The target was a sigma 54-interacting transcriptional regulator from Gammaproteobacteria.

Target sequence: MPAQKVEKRAVVYGDPRTAELFQLATRVARSEATVMVTGPSGTGKEVLARYIHDHSSRAEQAFVAINCAAIPENMLEATLFGYEKGAFTGAVQGCPGKFEQAQGGTLLLDEITEMDLGLQAKLLRVLQEKEVERLGSRKMIPLDVRVIATSNRDLKKAVQDGLF

Starting nanobody, numbered sequentially along the chain: QVQLQESGGGLVQAGDSLRLSCAASGRTDSILVMGWFRQAPGKEREFVAGINLYFGITHYADFVKGRFTISRDNVKNTVYLQMNSLKPEDTAVYYCAAITLDGASGRSNEFDYWGQGTQVTVSS

In silico complex, binder last:
């Protein structure tokens, strides 16, 4: 398994209502690359994410979404990765996570900027290693999931990130 | 193996700005997150800022919000810390650190690699 250090990604930025952006999305959809869709709130990032899925090799497979802003921060990890009974206070039954629910298909991570840095590092390990471990378990579950992420990334920060 | 080299430290006046750089070398394709920490004399090392190198998402400690900005060079393995409106209490050794896929802590989400540090001194 040589050279699988960091998964290739594509970044799609702009007004998702333009024909040029959808042409780019069509090309990106044909790959298996992780996709990052950025833009201000209310610009149809979710529509573009579904378009990418619908034009991908996984179009007939599951499309599972999670809004990272809509899940309480202390429950987001358990929702994404799943858990076994007793993994934490209140874990009265085991539950598969969103990655397992999206197996063979596509997982949309909506508003990933709401995810703290430590949880983001765990997400990146899952993307690199193509496997997931439920909270409270040591069993690794192999994954075959394409990820699309969205962000309301601040345009001022993008300039300050030294793209020059 | 990853090596981190900080630069850009020095002596400045209160209210001044300073830009720190951290160049990564070695197995840089294994780096997931880069960050800045600082340690003042007699105090514990504390988190300052971090950046997810895959998605570009940034995080800041509460005490530096609005004054410091972390960024990266898209074509180099380098991250920056732009420090504005510096105060004497910002005086510390600043360390670059990385979370890697192959980190020494195994599968932990801890910063596994550290630079040697660069001194920042802010006089009143």
């Amino acid at each position: 398994m040589p050279a699988q250090k960091v998964e290739k990604r594509a970044v799609v930025y702009g007004d998702p209502r333009t024909a040029e952006l959808f042409q780019l999305a069509t090309r990106v959809a044909r790959s298996e690359a992780t996709v990052m869709v950025t833009g201000p709130s209310g610009t149809g990032k979710e529509v573009l994410a579904r378009y990418i899925h619908d034009h991908s090799s996984r179009a007939e497979q599951a499309f599972v979404a999670i809004n990272c802003a809509a899940i309480p921060e202390n429950m987001l990890e358990a929702t994404l990765f799943g858990y076994e009974k007793g993994a934490f206070t209140g874990a009265v039954q085991g539950c598969p996570g969103k990655f397992e629910q999206a197996q063979g298909g596509t997982l949309l991570l909506d508003e990933i900027t709401e995810m703290d840095l430590g949880l983001q590092a765990k997400l990146l390990r899952v993307l690199q290693e193509k496997e997931v471990e439920r909270l409270g378990s040591r069993k690794m579950i192999p994954l075959d999931v394409r990820v699309i992420a969205t962000s309301n990334r601040d345009l001022k920060k993008a300039v300050q990130d030294g793209l020059f | 193996q990853v090596q981190l080299q900080e630069s850009g430290g020095g002596l400045v006046q209160a209210g001044d700005s300073l830009r720190l750089s951290c160049a990564a070398s070695g197995r840089t394709d294994s780096i997931l997150v880069m960050g800045w920490f600082r340690q003042a004399p007699g105090k514990e090392r504390e988190f300052v800022a971090g950046i997810n190198l895959y998605f570009g998402i940034t995080h800041y400690a509460d005490f530096v919000k609005g004054r410091f900005t972390i960024s990266r060079d898209n074509v180099k393995n380098t991250v920056y810390l732009q420090m504005n409106s510096l105060k004497p209490e910002d005086t510390a050794v600043y360390y670059c650190a990385a979370i890697t896929l192959d980190g020494a802590s195994g599968r932990s989400n801890e910063f596994d690699y550290w630079g040697q540090g660069t001194q920042v001194t802010v006089s009143s």

All structures and outcomes were predicted rather than measured, and real binding may differ.

The affinity conferred by Y54I, in CDR2 of the nanobody, was predicted to trail that of the starting design, which remained the template. The tyrosine had packed against target V6, E7, R9, T34 and L124, and had hydrogen-bonded to T34 and the E7 backbone. Isoleucine has neither its reach nor its hydroxyl, which may explain why the variant could not be placed reliably.

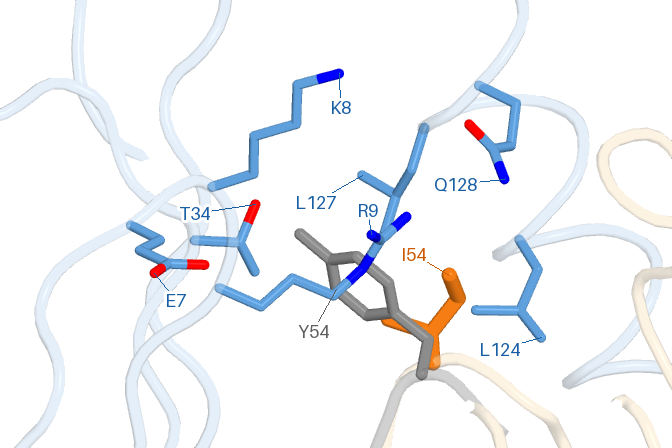
Y54I near target E7, R9, T34 and L124, with the old side chain in gray, the new in orange and target residues in blue. Only one of the repeated predictions is pictured each time, with dashes for its possible hydrogen bonds; the text follows the consensus of the predictions, so the two can differ.

The R27I/Y54F/F55M variant was predicted to bind the target far worse. Binder R27 had made no steady contact, whereas F55 had sat among target T34, M36, I112, L124, L127 and A149. No dependable pose emerged. Losing the ring at this largely hydrophobic site, or the hydroxyl at position 54, could have been responsible, but the effects were not separated.

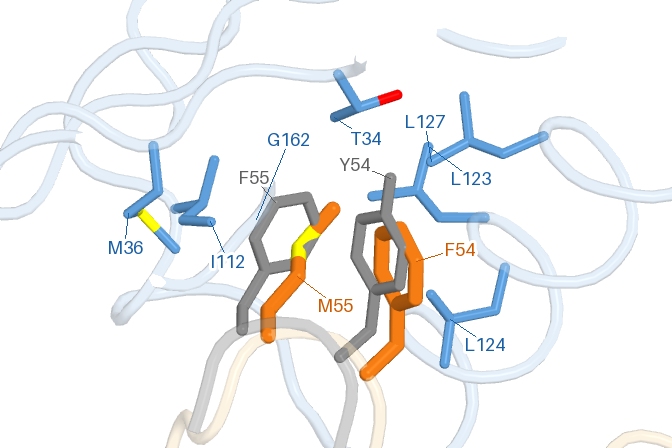
Y54F and F55M with target T34, M36, I112, L124 and L127.

The I57L variant showed essentially unchanged predicted binding and was not retained. In a shifted pose, this CDR2 leucine still met target I112 and T113 but exchanged Q120 for L155, while binder N109 reached target G118. The site appeared to tolerate either branching pattern in an aliphatic side chain of this size.

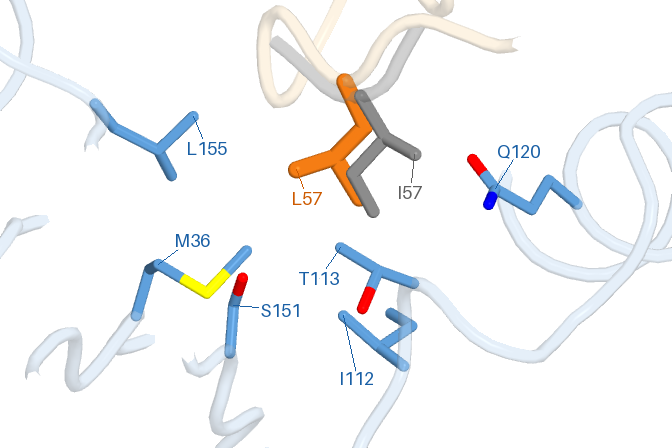
I57L with target I112, T113, Q120 and L155.

With I57K, the computed affinity fell far below that of the template. The isoleucine had rested on target I112, T113 and Q120, whereas the lysine variant had no trustworthy placement. Since leucine had been tolerated, the likely difficulty was bringing a charged, flexible side chain into a site suited to nonpolar packing.

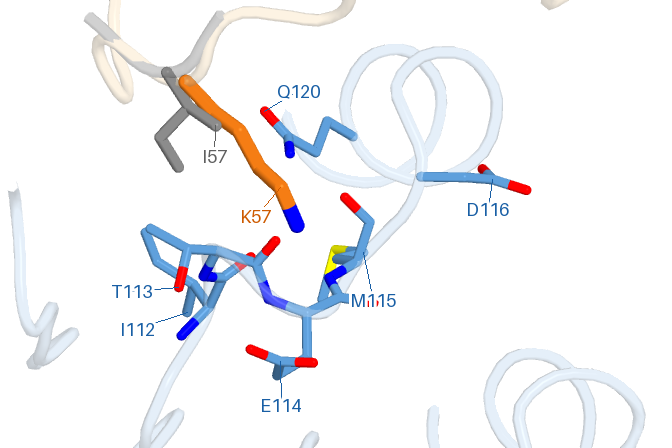
I57K laid onto the template pose, near target I112, T113 and Q120.

The R27D/I99T/S108A variant was expected to bind much more weakly. In the template's CDR3, I99 had covered target A121 and the S108 backbone had hydrogen-bonded to target R125. Alanine preserves that backbone, so the smaller, more polar threonine was a plausible cause, although the pose was uncertain and no substitution could be singled out.

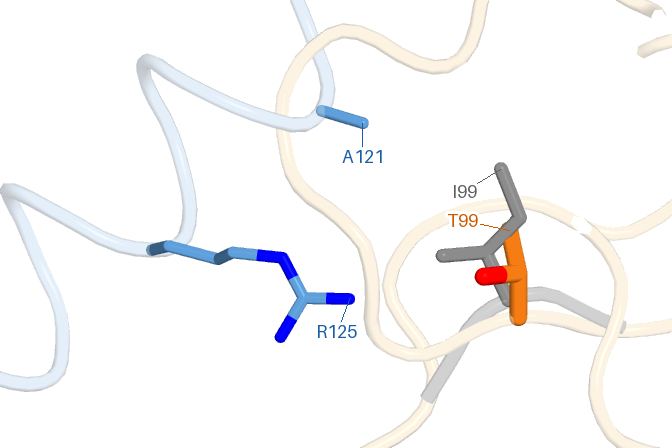
I99T laid onto the template pose, beside target A121 and R125.

The L32F/F55Y/L101F variant showed greatly reduced binding in the prediction. Binder L32 in CDR1 had contacted target L124 and R125, and binder L101 in CDR3 had lain against target Q128 and E129. The new rings may have crowded these surfaces, or the hydroxyl at position 55 may have been poorly suited to its hydrophobic surroundings. Without a reliable complex, neither explanation could be confirmed.

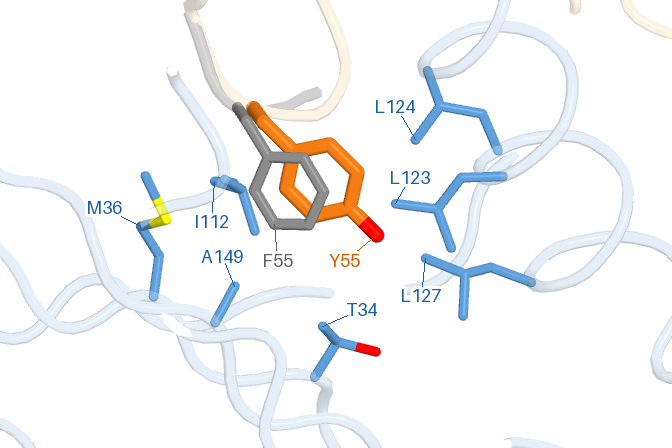
F55Y laid onto the template pose, among target M36, I112, L124 and L127.

The modelled affinity conferred by R27Q roughly equalled that of the template, which was kept. Neither residue at this CDR1 position engaged the target steadily. Elsewhere, the binder's T58 backbone gained a hydrogen bond to target R153, and binder N109 lost its contacts with target K122 and R125, with no evident net effect.

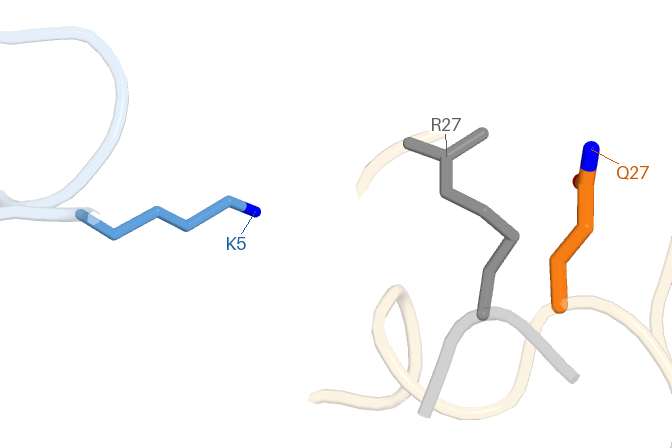
R27Q with target K5.

The S108Q variant was predicted to bind about as well as the template and was not carried forward. The pose shifted, position 108 lost its backbone hydrogen bond to target R125, and binder R107 lost its salt bridges to target E129 and E131. These polar contacts therefore seemed dispensable, as is common where water competes for the same groups.

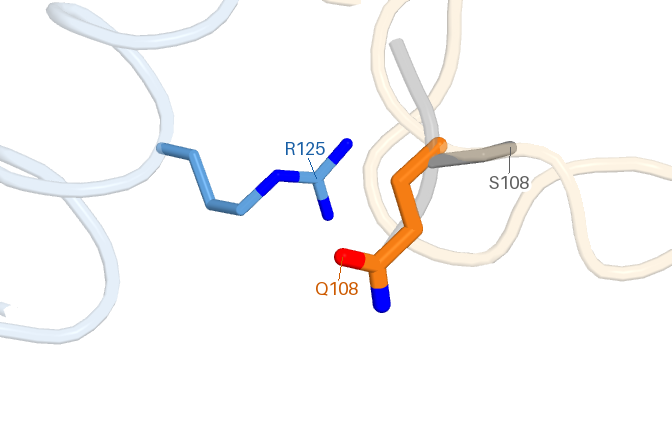
S108Q with target R125.

The Y54E variant showed little change in computed binding, and the template stayed the same. Glutamate gave up the tyrosine's contacts with target V6, E7 and T34, but kept those with R9 and L124 and added a salt bridge to R9. Binder L101 also lost contact with target Q128. The charge pairing, unavailable to isoleucine, may have compensated for the missing ring.

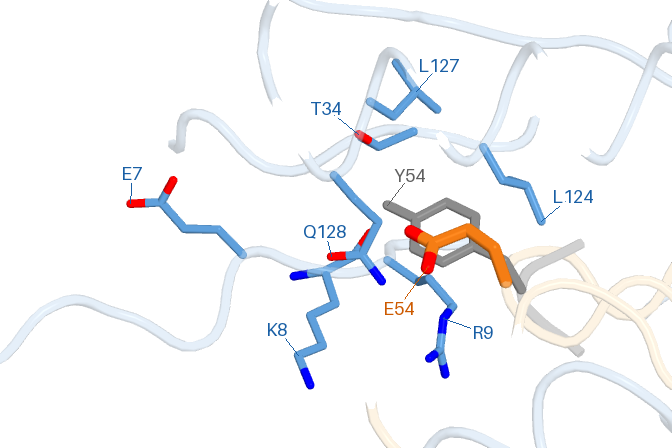
Y54E with target E7, R9, T34 and L124.

The predicted affinity conferred by F55W exceeded that of the template, and this variant replaced it. Tryptophan retained target T34, M36, I112, L127 and A149 and contacted L123 in place of L124, suggesting that the larger indole filled the hydrophobic site more fully. Binder L32, T58 and N109 gained contacts with target A121, R153 and G118, respectively. Binder H59 no longer packed against target D116, and the R107 salt bridges disappeared, again appearing unnecessary.

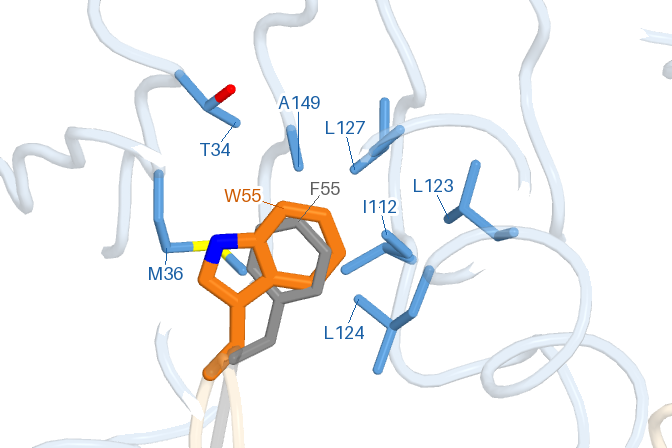
F55W among target M36, I112, L123, L124 and L127.

The N109G variant was predicted to bind better still and became the template, with W55 retained. The CDR3 asparagine had rested against target G118, whereas glycine only grazed G118 and K122. Binder H59 gained a hydrogen bond to the target T113 backbone, and W55 lost contact with target A149. The local contacts did not explain the gain, although removing the side chain may have let the loop settle more comfortably.

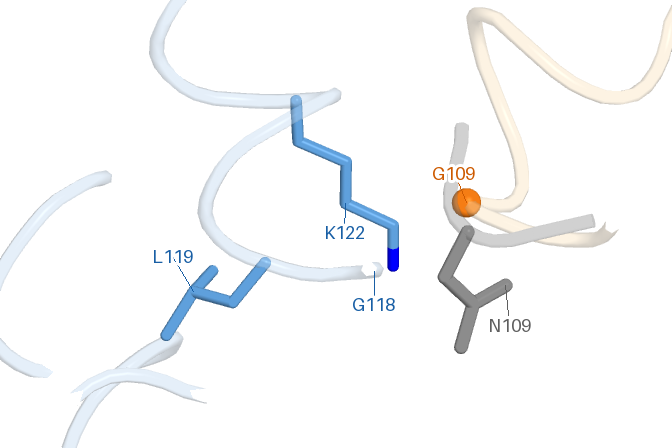
N109G with target G118, L119 and K122.

The N52Y variant showed sharply reduced predicted binding. N52 in CDR2 had hydrogen-bonded to target Q120, and no credible pose was found after its replacement. A bulky tyrosine probably could not reproduce that bond within the space occupied by a short amide.

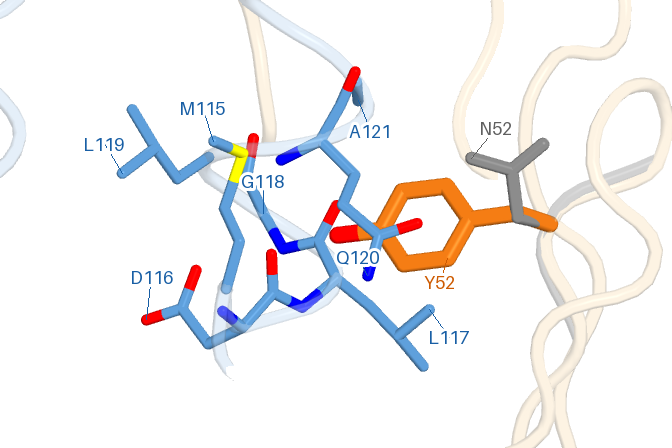
N52Y laid onto the template pose, near target L117, Q120 and A121.

Together, Y54I, G56S and F111Y conferred a computed affinity above that of the template, and all were carried forward. I54 kept the contact with target L124, S56 in CDR2 brushed target L155, and Y111 in CDR3 lightly met target L117, which framework residue F47 ceased to contact. Y54I alone had been unfavorable in the starting design, but by this stage the tyrosine touched only L124, so there may have been less to lose. The gain could not be assigned to any one substitution.

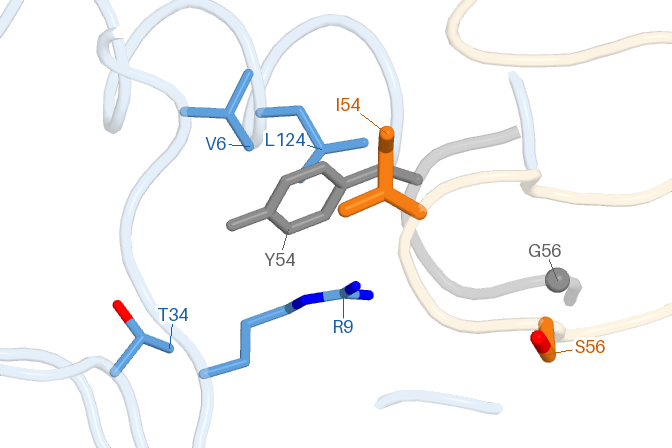
Y54I and G56S with target V6, R9, T34 and L124.

The M34V variant was expected to bind about as well as this new template and was not adopted. Neither side chain at this CDR1 position made a lasting contact with the target, consistent with a residue that faced away from the interface.

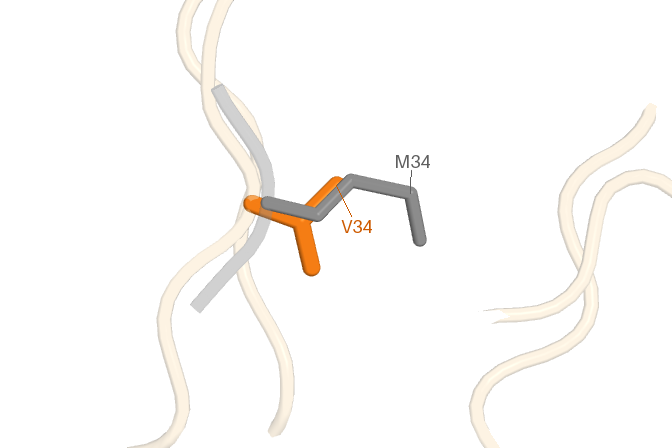
M34V in the nanobody, with no target residue close enough to be drawn.

The I54Y/W55F/G109N variant showed reduced binding in the model. With these starting residues restored, Y54 again reached target E7, R9 and T34, N109 rested on target G118, and binder F47 regained target L117. However, F55 lacked the tryptophan's contacts with target L123 and L127, and binder H59 lost its hydrogen bond to the target M115 backbone. The result agreed with the earlier gains from F55W and N109G, and the tyrosine's wider contacts apparently did not offset their reversal.

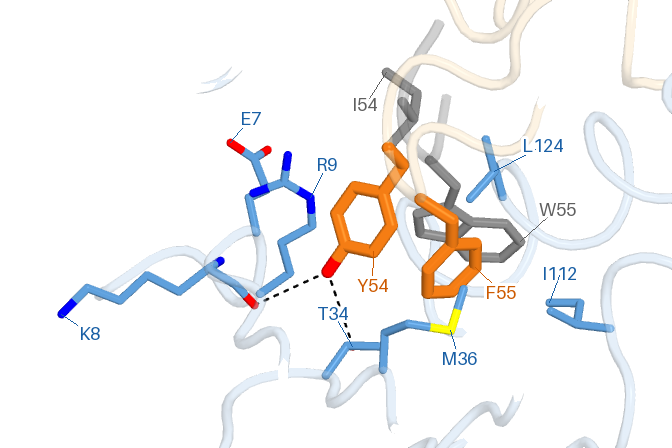
W55F and I54Y with target R9, T34, M36, I112 and L124.

The affinity conferred by I57G/I99L/R107K was predicted to lag far behind that of the template. Binder I57 had packed against target T113 and Q120, I99 against target A121, and R107 against target R125 despite their like charges. The variant's position on the target was unresolved. Removing the side chain at position 57 was the most drastic change, but the two conservative substitutions could also have contributed.

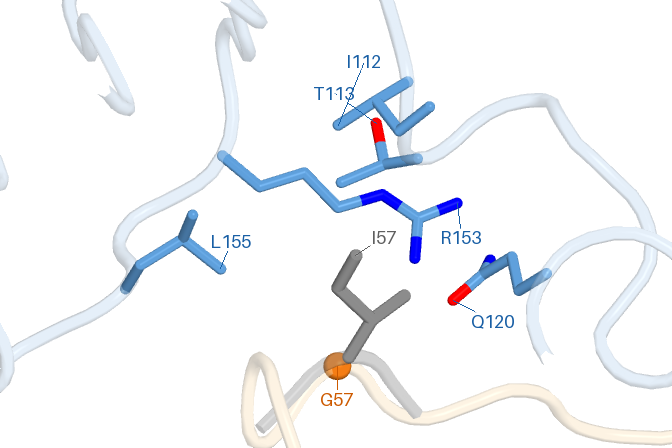
I57G laid onto the template pose, near target I112, T113 and Q120.

The L101F/G109A/Y111R variant was predicted to bind far worse. In the template, L101 had lain against target R125 and Q128, while G109 and Y111 had only skimmed target G118 and L117, respectively. No convincing complex was obtained. Added bulk at positions 101 or 109, or a charge near the nonpolar L117, might have been responsible. Both variants containing L101F fared poorly, but it was never tested alone.

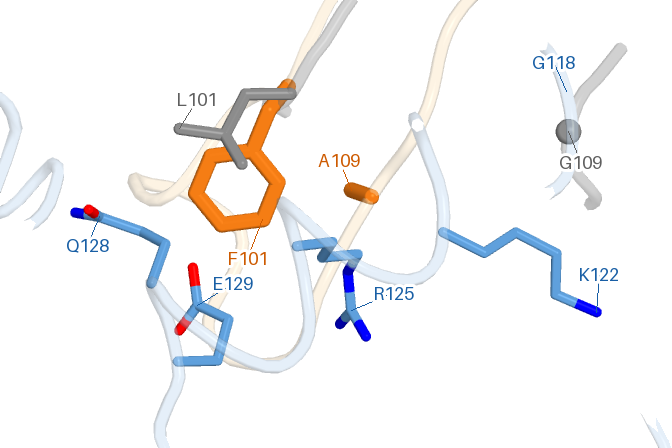
L101F and G109A laid onto the template pose, near target G118, K122, R125 and Q128.

The best design overall carried Y54I, F55W, G56S, N109G and F111Y. It was predicted to bind far better than the starting nanobody, and its interface was modelled with confidence.

Final sequence: QVQLQESGGGLVQAGDSLRLSCAASGRTDSILVMGWFRQAPGKEREFVAGINLIWSITHYADFVKGRFTISRDNVKNTVYLQMNSLKPEDTAVYYCAAITLDGASGRSGEYDYWGQGTQVTVSS

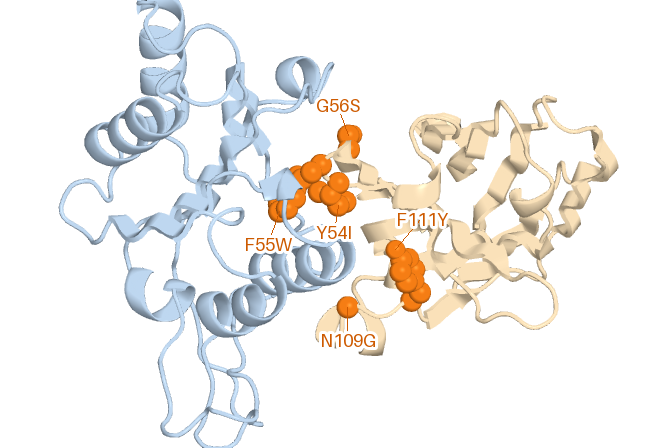
The final complex, with the target in pale blue, the nanobody in pale orange and the side chains that differ from the start as orange spheres.

Overall, the predictions favored a binder that covered the target's helical surface from I112 to Q128 with nonpolar side chains, led by CDR2. Tryptophan was preferred to phenylalanine at position 55, where it met target M36, I112, L123, L124 and L127. Position 57 suited isoleucine or leucine, and binder L32, V33, I54, I99 and L101 supplied the surrounding aliphatic packing, although isoleucine at 54 succeeded only alongside other changes. Hydrogen bonds ran from binder N52 to target Q120, from the T58 backbone to target R153, and from H59 to the target backbone at T113 and M115. Glycine was favored over asparagine at position 109, while the CDR3 salt bridges appeared expendable. The predictions argued most directly against lysine at 57 and tyrosine at 52. Less certainly, because the evidence came from combined substitutions, they also disfavored removing the side chain at 57, placing methionine or tyrosine at 55, replacing I99, and enlarging L32 or L101 to phenylalanine.